# Side-chain swaps in an antibody against a bacterial aminotransferase

The target was an aminotransferase class III-fold pyridoxal phosphate-dependent enzyme from an Actinomycetes bacterium: MANLKLMDANDTVGNAAHLGDVLGQRLAPLESHQGVVEVRRLGTMTGIEVSPVDGLERTGFEICQIMKNNGVLTRPLGDVVVLMPPLAMNDTDLNTVVDVCISAIDQVTG

The starting binder was an antibody Fv: VH: QVQLQQSDAELVKPGASVKISCKASGYTLRRSIMHWAKQKPEQGLEWIGYINLDNGETKYNEKFKGKATLTADKSSSTAYMQLNSLTSEDSAVYFCKRNPIDHWGQGTTLTVSS VL: DIQMTQSPASLSVSVGETVTITCRASENIGINLAWYQQKQGKSPQLLVYAVNNLLDGVPSRFSGSGSGTQYSLKINSLQSEDFGSYYCQHKENNIATFGGGTRLEIK

Predicted complex (target, then binder):
Amino acid sequence: MANLKLMDANDTVGNAAHLGDVLGQRLAPLESHQGVVEVRRLGTMTGIEVSPVDGLERTGFEICQIMKNNGVLTRPLGDVVVLMPPLAMNDTDLNTVVDVCISAIDQVTG
Amino acid sequence: QVQLQQSDAELVKPGASVKISCKASGYTLRRSIMHWAKQKPEQGLEWIGYINLDNGETKYNEKFKGKATLTADKSSSTAYMQLNSLTSEDSAVYFCKRNPIDHWGQGTTLTVSS
Amino acid sequence: DIQMTQSPASLSVSVGETVTITCRASENIGINLAWYQQKQGKSPQLLVYAVNNLLDGVPSRFSGSGSGTQYSLKINSLQSEDFGSYYCQHKENNIATFGGGTRLEIK
Repeated sequence: MANLKLMDANDTVGNAAHLGDVLGQRLAPLESHQGVVEVRRLGTMTGIEVSPVDGLERTGFEICQIMKNNGVLTRPLGDVVVLMPPLAMNDTDLNTVVDVCISAIDQVTG
Repeated sequence: QVQLQQSDAELVKPGASVKISCKASGYTLRRSIMHWAKQKPEQGLEWIGYINLDNGETKYNEKFKGKATLTADKSSSTAYMQLNSLTSEDSAVYFCKRNPIDHWGQGTTLTVSS
Repeated sequence: DIQMTQSPASLSVSVGETVTITCRASENIGINLAWYQQKQGKSPQLLVYAVNNLLDGVPSRFSGSGSGTQYSLKINSLQSEDFGSYYCQHKENNIATFGGGTRLEIK
């Protein structure tokens, strides 16, 4: 029984590494987006710093509100959008998170 | 609050060119993308293109390449649209607009009288 | 080239009714969909952006919904100030396409 529990944990670790790879590939174009200052990532933990937008006091909050209204819960740190997908997330849900995130940033900062 | 003031209505002859201005005013205009749209009477809106007021980068709807030229003067926060080789099909109201904080100019009516 | 097909083209309704305007995209546009209101002789005004985010000051009787290629703007309990034209817009990477519009007229 210990080997089955370890195998389940290793599937989660392998999936987290896979999610990190997908995040790296999908978020790379944001580094050249005119509304993005920086993309920092460690594994699946991601911070996307955005440029302030005229007339918005907290640009990160607006982005995260759009994401929330479209099914993606995250929290800003000032003008940094933070993504922390669950380690067991499947590719379909991860792609939805990334699509919503990229689109929200583009809709606010574009 | 950001405001967009467009130049006055124009009456021009076919074949001429016209330059419509859109002056932005407000507290901060960093990284402003200025969009332009066309609306003919009893018709819908058409997107023309955008210009980045900070660095001058432009992109055009393919339909308007060669018809419209977008420029900007960063020091005066003014965007310009030049329309060339005017025909009656260019008679419309033209709007400037900023990105998602909803700021539209009042519109500039262009009449091309043949 | 993304095309936006908006329906109906016009609608004649009474105050207090519920109205739904639809917009179909030629391909999946995700959350990159906005709704504008334009009253006669005025500039368009943003109502809803990113499908379902109401601009500050827009009454809660307006709501947006949809995903993929099909999107809707719903107006519950229509008020007299709601008459005018409505446009959907796809905007992505600062490239935009408008729907053909819906004229909402008082019956």

The site combined helical residues, including Ile66, Asp106 and Gln107, with strand residues Val37, Glu49 and Ser51 and loops bearing Gln34 and Asp54. Target residues appear without a prefix, while H: and L: mark the antibody's heavy and light chains, each numbered sequentially. All structures and changes in binding came from computation, not experiment.

## H:Arg30Lys

The first mutant, H:Arg30Lys, was computed to be about neutral. Arginine had rested against Pro52 and hydrogen-bonded through its backbone to Asp54. Lysine only grazed Asp54, suggesting that those contacts counted for little at this stage. The starting design remained the current lead.

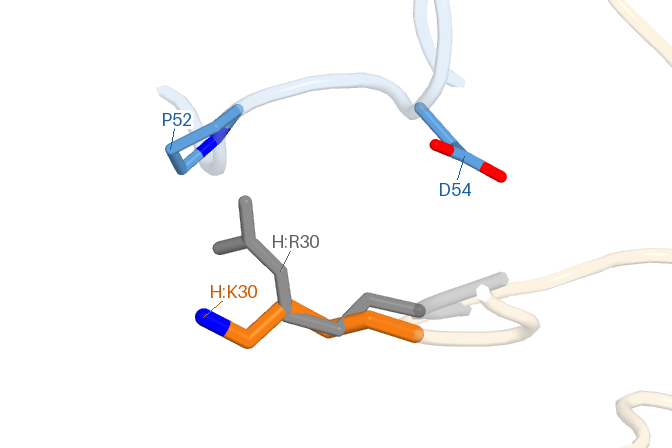
H:Arg30Lys is shown near Pro52 and Asp54, with the old side chain gray, the new one orange and target residues blue. Each close-up shows one of several predicted models, with close polar atoms joined by dashes; the description keeps to bonds found in a majority of the models.

## H:Thr28Leu

H:Thr28Leu was computed to be unfavorable. Threonine had packed against Asp54, which leucine hardly reached, and L:Asn32 lost its hydrogen bond to Ser103. A small polar side chain probably suited the acidic loop better than a larger hydrocarbon.

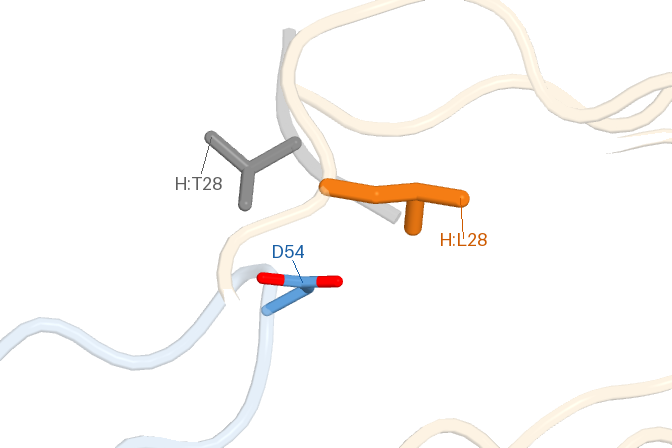
H:Thr28Leu is shown beside Asp54.

## H:Asn52Leu

For H:Asn52Leu, the computed effect was unfavorable. Leucine still touched Gln34 but could not reproduce asparagine's hydrogen bond to it. Bonds elsewhere to Asp54, Asn69 and Thr109 also disappeared, so the amide may have helped position the wider interface.

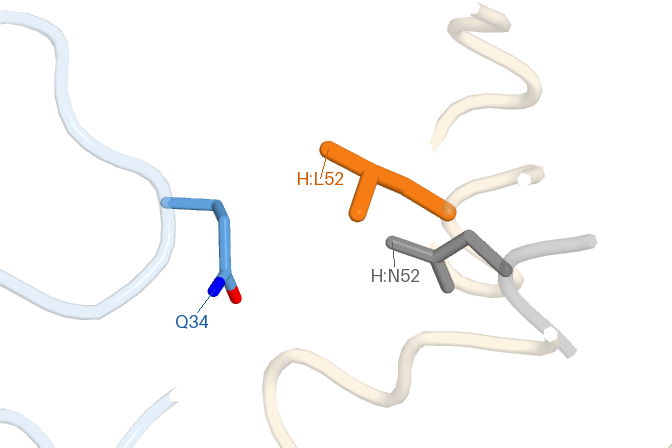
H:Asn52Leu is shown with Gln34.

## H:Thr28Val/H:Arg98Met/L:Ile31Ala/L:Asn94Asp

The mutant H:Thr28Val/H:Arg98Met/L:Ile31Ala/L:Asn94Asp was computed to be strongly unfavorable, and no reliable complex emerged. Previously, L:Ile31 had lain against Asn70, Ser103 and Ala104, L:Asn94 had bonded to the Gly110 backbone, and both heavy-chain residues had bordered Asp54. Reduced packing or a more negative charge could have hurt, but no swap could be singled out.

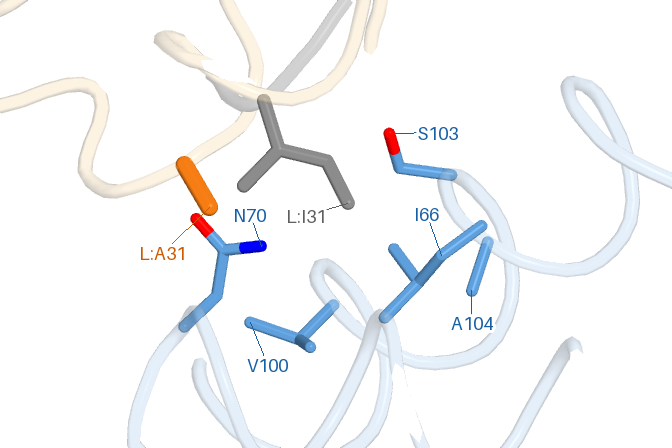
L:Ile31Ala is shown among Ile66, Asn70, Val100, Ser103 and Ala104.

## H:Leu29Ser/H:Asp102Tyr/L:Lys91Asn/L:Asn93Met

The mutant H:Leu29Ser/H:Asp102Tyr/L:Lys91Asn/L:Asn93Met was computed to be favorable and became the current lead. H:Ser29 kept its backbone bond to Asp54 and added a hydrogen bond to the Pro52 backbone. H:Tyr102 bonded to the Gln107 backbone, whereas aspartate had found no lasting partner.

L:Asn91 traded a bond to Gln107 for one to the Asp106 backbone and leaned on Gly110. L:Met93 retained its backbone bond to Asp106 while laying its flexible, nonpolar side chain against Pro29 and His33. Both hydrogen bonding and packing plausibly helped, though the credit belonged to the group.

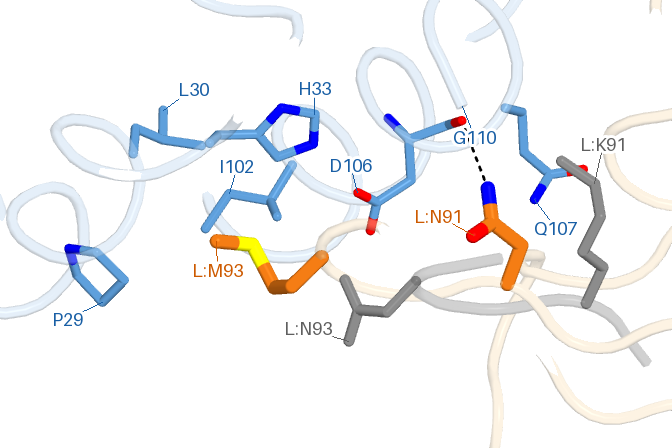
L:Asn93Met and L:Lys91Asn are shown with Pro29, His33, Asp106, Gln107 and Gly110.

## H:Glu57Ser/H:Asn99Arg/L:Ile31Thr/L:Met93Ile

Together, H:Glu57Ser/H:Asn99Arg/L:Ile31Thr/L:Met93Ile were computed to be highly unfavorable, leaving the antibody's placement uncertain. In the current lead, H:Glu57 had bonded to Gln34 and H:Asn99 to the backbone of Val108 and Thr109. L:Ile31 had covered Asn70 and Ser103, and L:Met93 had covered Pro29 and His33. Arginine's bulk or the reshaped light-chain packing might have interfered, but the effects were inseparable.

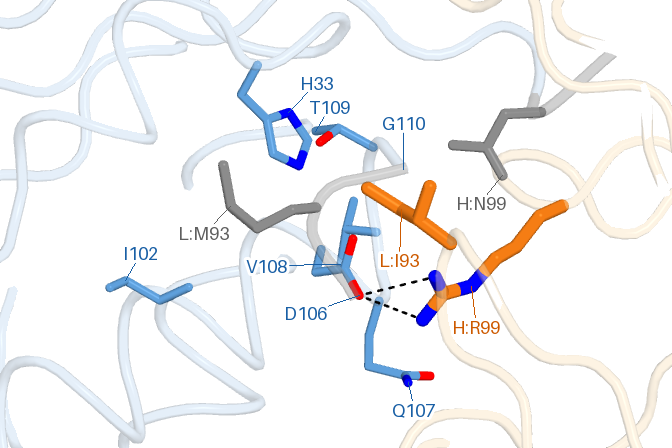
H:Asn99Arg and L:Met93Ile are shown near His33, Ile102 and the stretch from Asp106 to Gly110.

## H:Ile33Phe

H:Ile33Phe was computed to be favorable and was carried forward. Both side chains packed against Gln34, but a flat aromatic ring may have given it a better surface. Nearby, H:Arg30 gained contact with Val37 and a backbone bond to Ser51, while H:Arg31 bonded to the His33 backbone. Bonds to Pro52 and Gly110 were lost, so the benefit may also have reflected a resettling of the first heavy-chain loop.

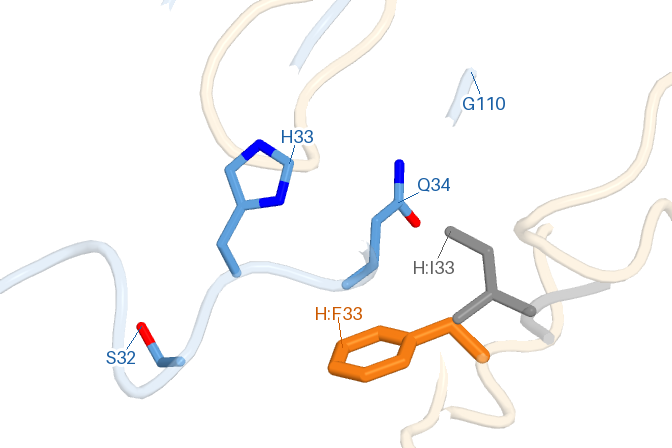
H:Ile33Phe is shown with Ser32, His33, Gln34 and Gly110.

## L:Asn94Gly

The computed result for L:Asn94Gly was unfavorable. Asparagine had hydrogen-bonded to the backbone of Ser32 and Gln34 and nestled against His33 and Gln34. Glycine, lacking a side chain, merely brushed Asp106, and H:Arg30 lost a salt bridge to Glu49. The amide apparently helped secure this target loop.

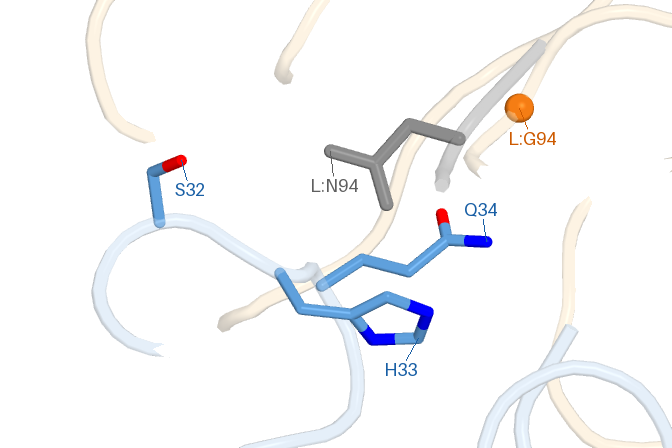
L:Asn94Gly is shown beside Ser32, His33 and Gln34.

## H:Arg31Lys/H:Asn99Ala/L:Asn53Thr/L:Glu92Phe

H:Arg31Lys/H:Asn99Ala/L:Asn53Thr/L:Glu92Phe was computed to be roughly neutral and was not kept. H:Lys31 preserved the bonds to Val36 and Ser51, losing the one to His33 but packing more widely. H:Ala99 still touched Gln34 without hydrogen-bonding to it, and both light-chain positions stayed peripheral. Small gains and losses may have cancelled.

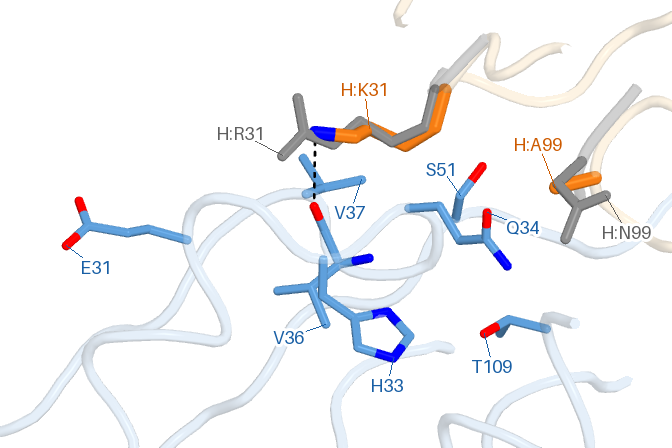
H:Arg31Lys and H:Asn99Ala are shown with His33, Gln34, Val36, Val37, Ser51 and Thr109.

## L:Asn91Asp

L:Asn91Asp was computed to be severely unfavorable. Asparagine had bonded to Gln107 and the Asp106 backbone, whereas aspartate held Gln107 only through its own backbone. The antibody shifted, breaking the salt bridge between H:Arg30 and Glu49. Although similar in shape, aspartate cannot donate a side-chain hydrogen bond, and its charge was probably repelled by Asp106.

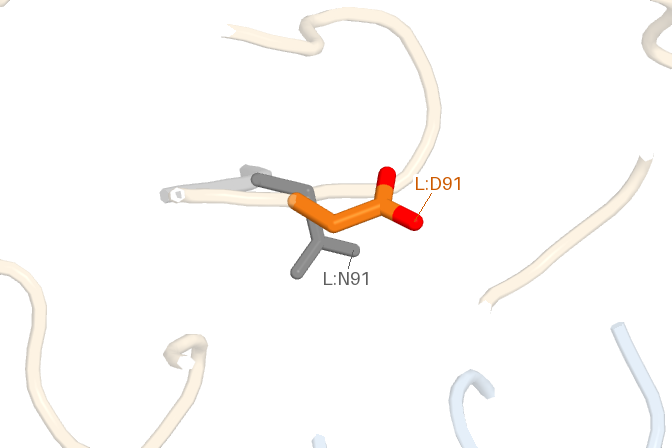
L:Asn91Asp is shown with the old binder superimposed on the new pose.

## H:Arg30Lys in a new background

Made on the current lead, H:Arg30Lys was computed to be essentially neutral. Lysine maintained the Glu49 salt bridge, the Val37 contact and the backbone bond to Ser51, and also touched Pro52. Either positive side chain seemed adequate, and arginine stayed.

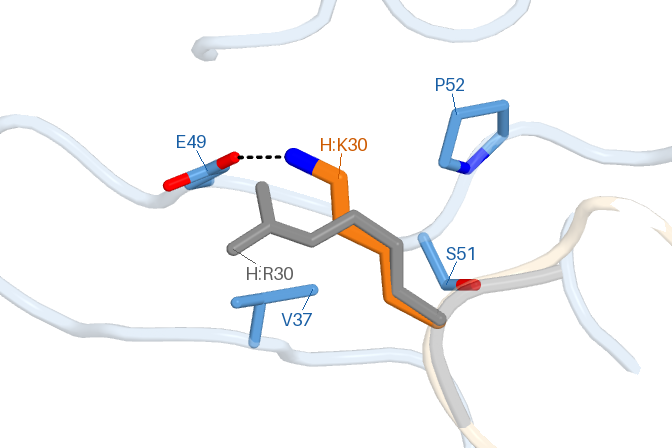
H:Arg30Lys is shown among Val37, Glu49, Ser51 and Pro52.

## H:Phe33Tyr/H:Tyr102Arg/L:Leu33Thr/L:Ala50Leu

With H:Phe33Tyr/H:Tyr102Arg/L:Leu33Thr/L:Ala50Leu, the computed outcome was very unfavorable, and the complex could not be modelled with confidence. H:Phe33 had rested on Gln34 and H:Tyr102 on Val53 and Leu56, while L:Leu33 had scarcely met Gln107. L:Ala50 had fitted against Ile66 and Gln107, so leucine might have crowded those helices, although any of the swaps could have contributed.

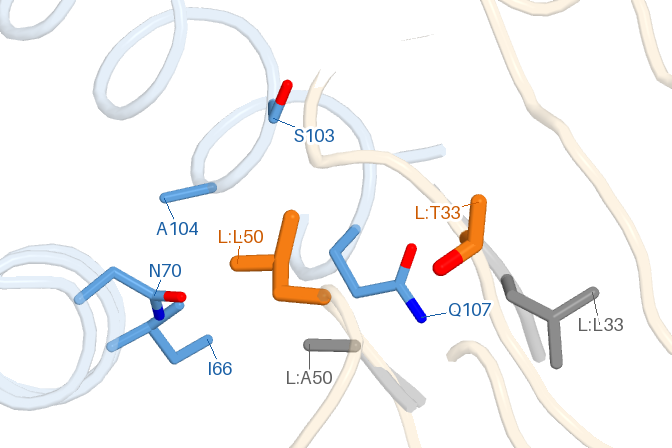
L:Ala50Leu and L:Leu33Thr are shown with Ile66, Asn70, Ser103, Ala104 and Gln107.

## H:Pro100Leu

H:Pro100Leu was computed to make little difference, and proline was retained. Contact moved from Thr109 to neighbouring Gly110, suggesting that the end of the target chain could accommodate either nonpolar shape.

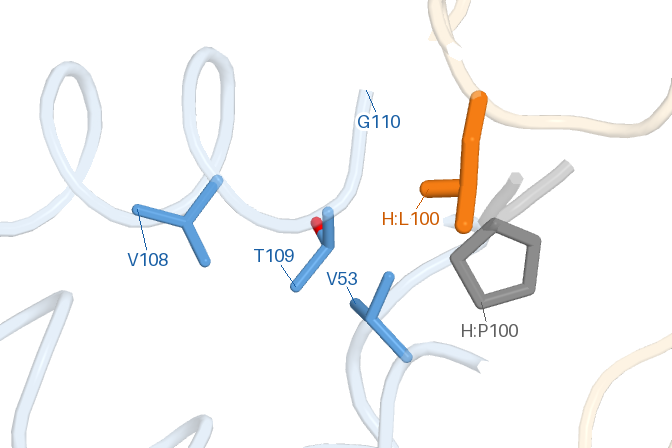
H:Pro100Leu is shown near Val53, Val108, Thr109 and Gly110, with the old binder overlaid on the new pose.

## L:Ala50Ser

The swap L:Ala50Ser was computed to be strongly unfavorable. Serine stayed against Ile66 but lost both alanine's packing and its backbone bond with Gln107. A hydroxyl is costly to bury without a partner, and this snug spot probably preferred a plain methyl group.

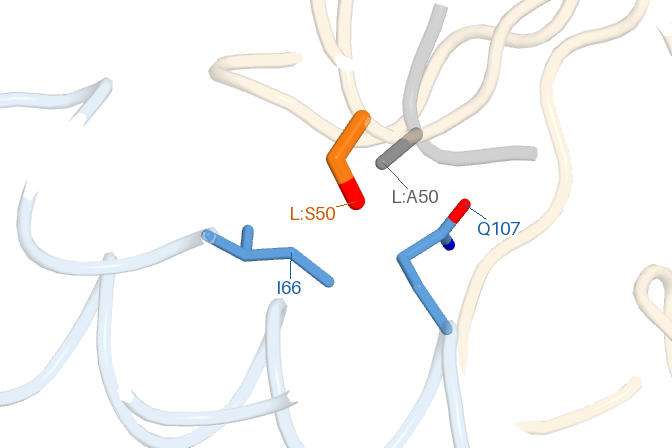
L:Ala50Ser is shown with Ile66 and Gln107.

## H:Arg31Ile

H:Arg31Ile came out of the computation as unfavorable. Arginine had donated hydrogen bonds to the backbone of His33 and Val36. Isoleucine offered only packing, against Gly35, Ser51 and Thr109, and neighbouring H:Arg30 lost its salt bridge. Given the earlier tolerance of lysine in a combined mutant, this position seemed to prefer a long, positive hydrogen-bond donor.

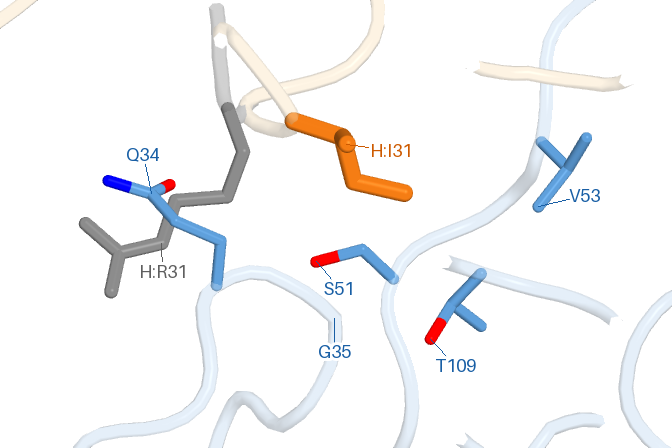
H:Arg31Ile is shown near Gln34, Gly35, Ser51 and Thr109, with the old binder aligned to the new pose.

## H:Ile101Ser

H:Ile101Ser was computed to be favorable and became the current lead. Isoleucine had made no persistent contact, and serine only skimmed Val53 and Asp54, so direct contacts did not explain the gain. Elsewhere, H:Lys97 bonded to the Gly110 backbone and H:Arg30 reached Pro52, while bonds from H:Arg31 to Ser51 and from L:Asn91 to Asp106 vanished. The smaller, polar residue may have let its loop settle differently.

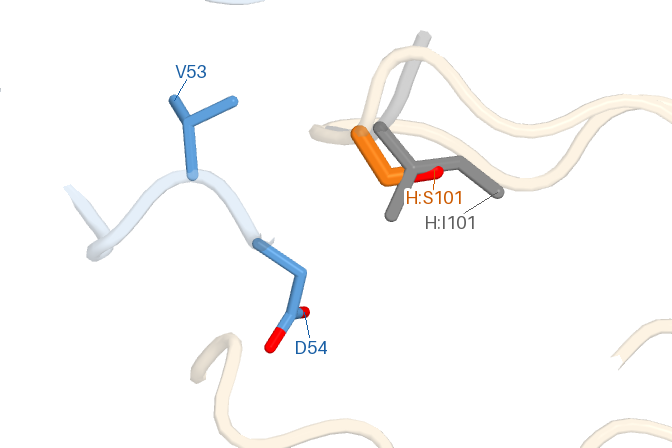
H:Ile101Ser is shown beside Val53 and Asp54.

## The resulting design and its lessons

The best design carried H:Leu29Ser/H:Ile33Phe/H:Ile101Ser/H:Asp102Tyr/L:Lys91Asn/L:Asn93Met. It was computed to be far more favorable than the start, with a confidently modelled interface.

Its sequence was: VH: QVQLQQSDAELVKPGASVKISCKASGYTSRRSFMHWAKQKPEQGLEWIGYINLDNGETKYNEKFKGKATLTADKSSSTAYMQLNSLTSEDSAVYFCKRNPSYHWGQGTTLTVSS VL: DIQMTQSPASLSVSVGETVTITCRASENIGINLAWYQQKQGKSPQLLVYAVNNLLDGVPSRFSGSGSGTQYSLKINSLQSEDFGSYYCQHNEMNIATFGGGTRLEIK

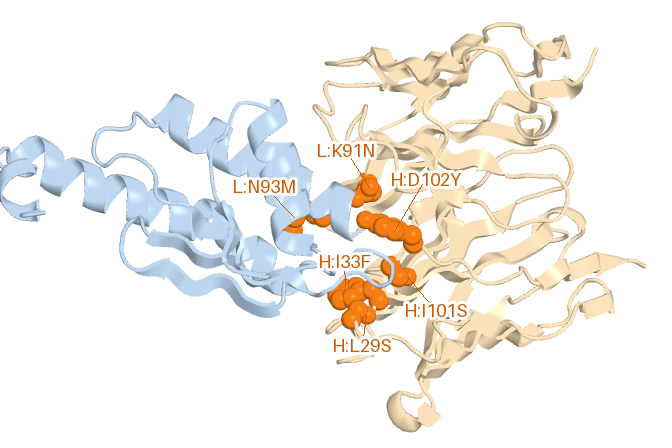
The whole final complex is shown with the target pale blue, the binder pale orange and side chains that differ from the start as orange spheres.

In the heavy chain, the predictions favored small hydroxyl residues, H:Thr28 and H:Ser29, beside Asp54, followed by long positive residues, H:Arg30 facing Glu49 and H:Arg31 reaching the Val36 backbone. They also favored aromatic H:Phe33 against Gln34 and small, polar H:Ser101 at the margin.

In the light chain, they favored compact, nonpolar L:Ala50 against Ile66 and Gln107, with neutral amides at L:Asn91 and L:Asn94. L:Ile31 and L:Tyr49 supplied further packing on the helices. L:Met93 covered Pro29, Leu30 and His33, although it, like H:Ser29 and H:Tyr102, earned its place only as part of a group.

The predictions argued against negative charge in place of L:Asn91, a hydroxyl at L:Ala50, removal of the L:Asn94 side chain, and aliphatic replacements for H:Thr28, H:Arg31 or H:Asn52. Overall, they favored added packing that left the target's polar groups with suitable partners.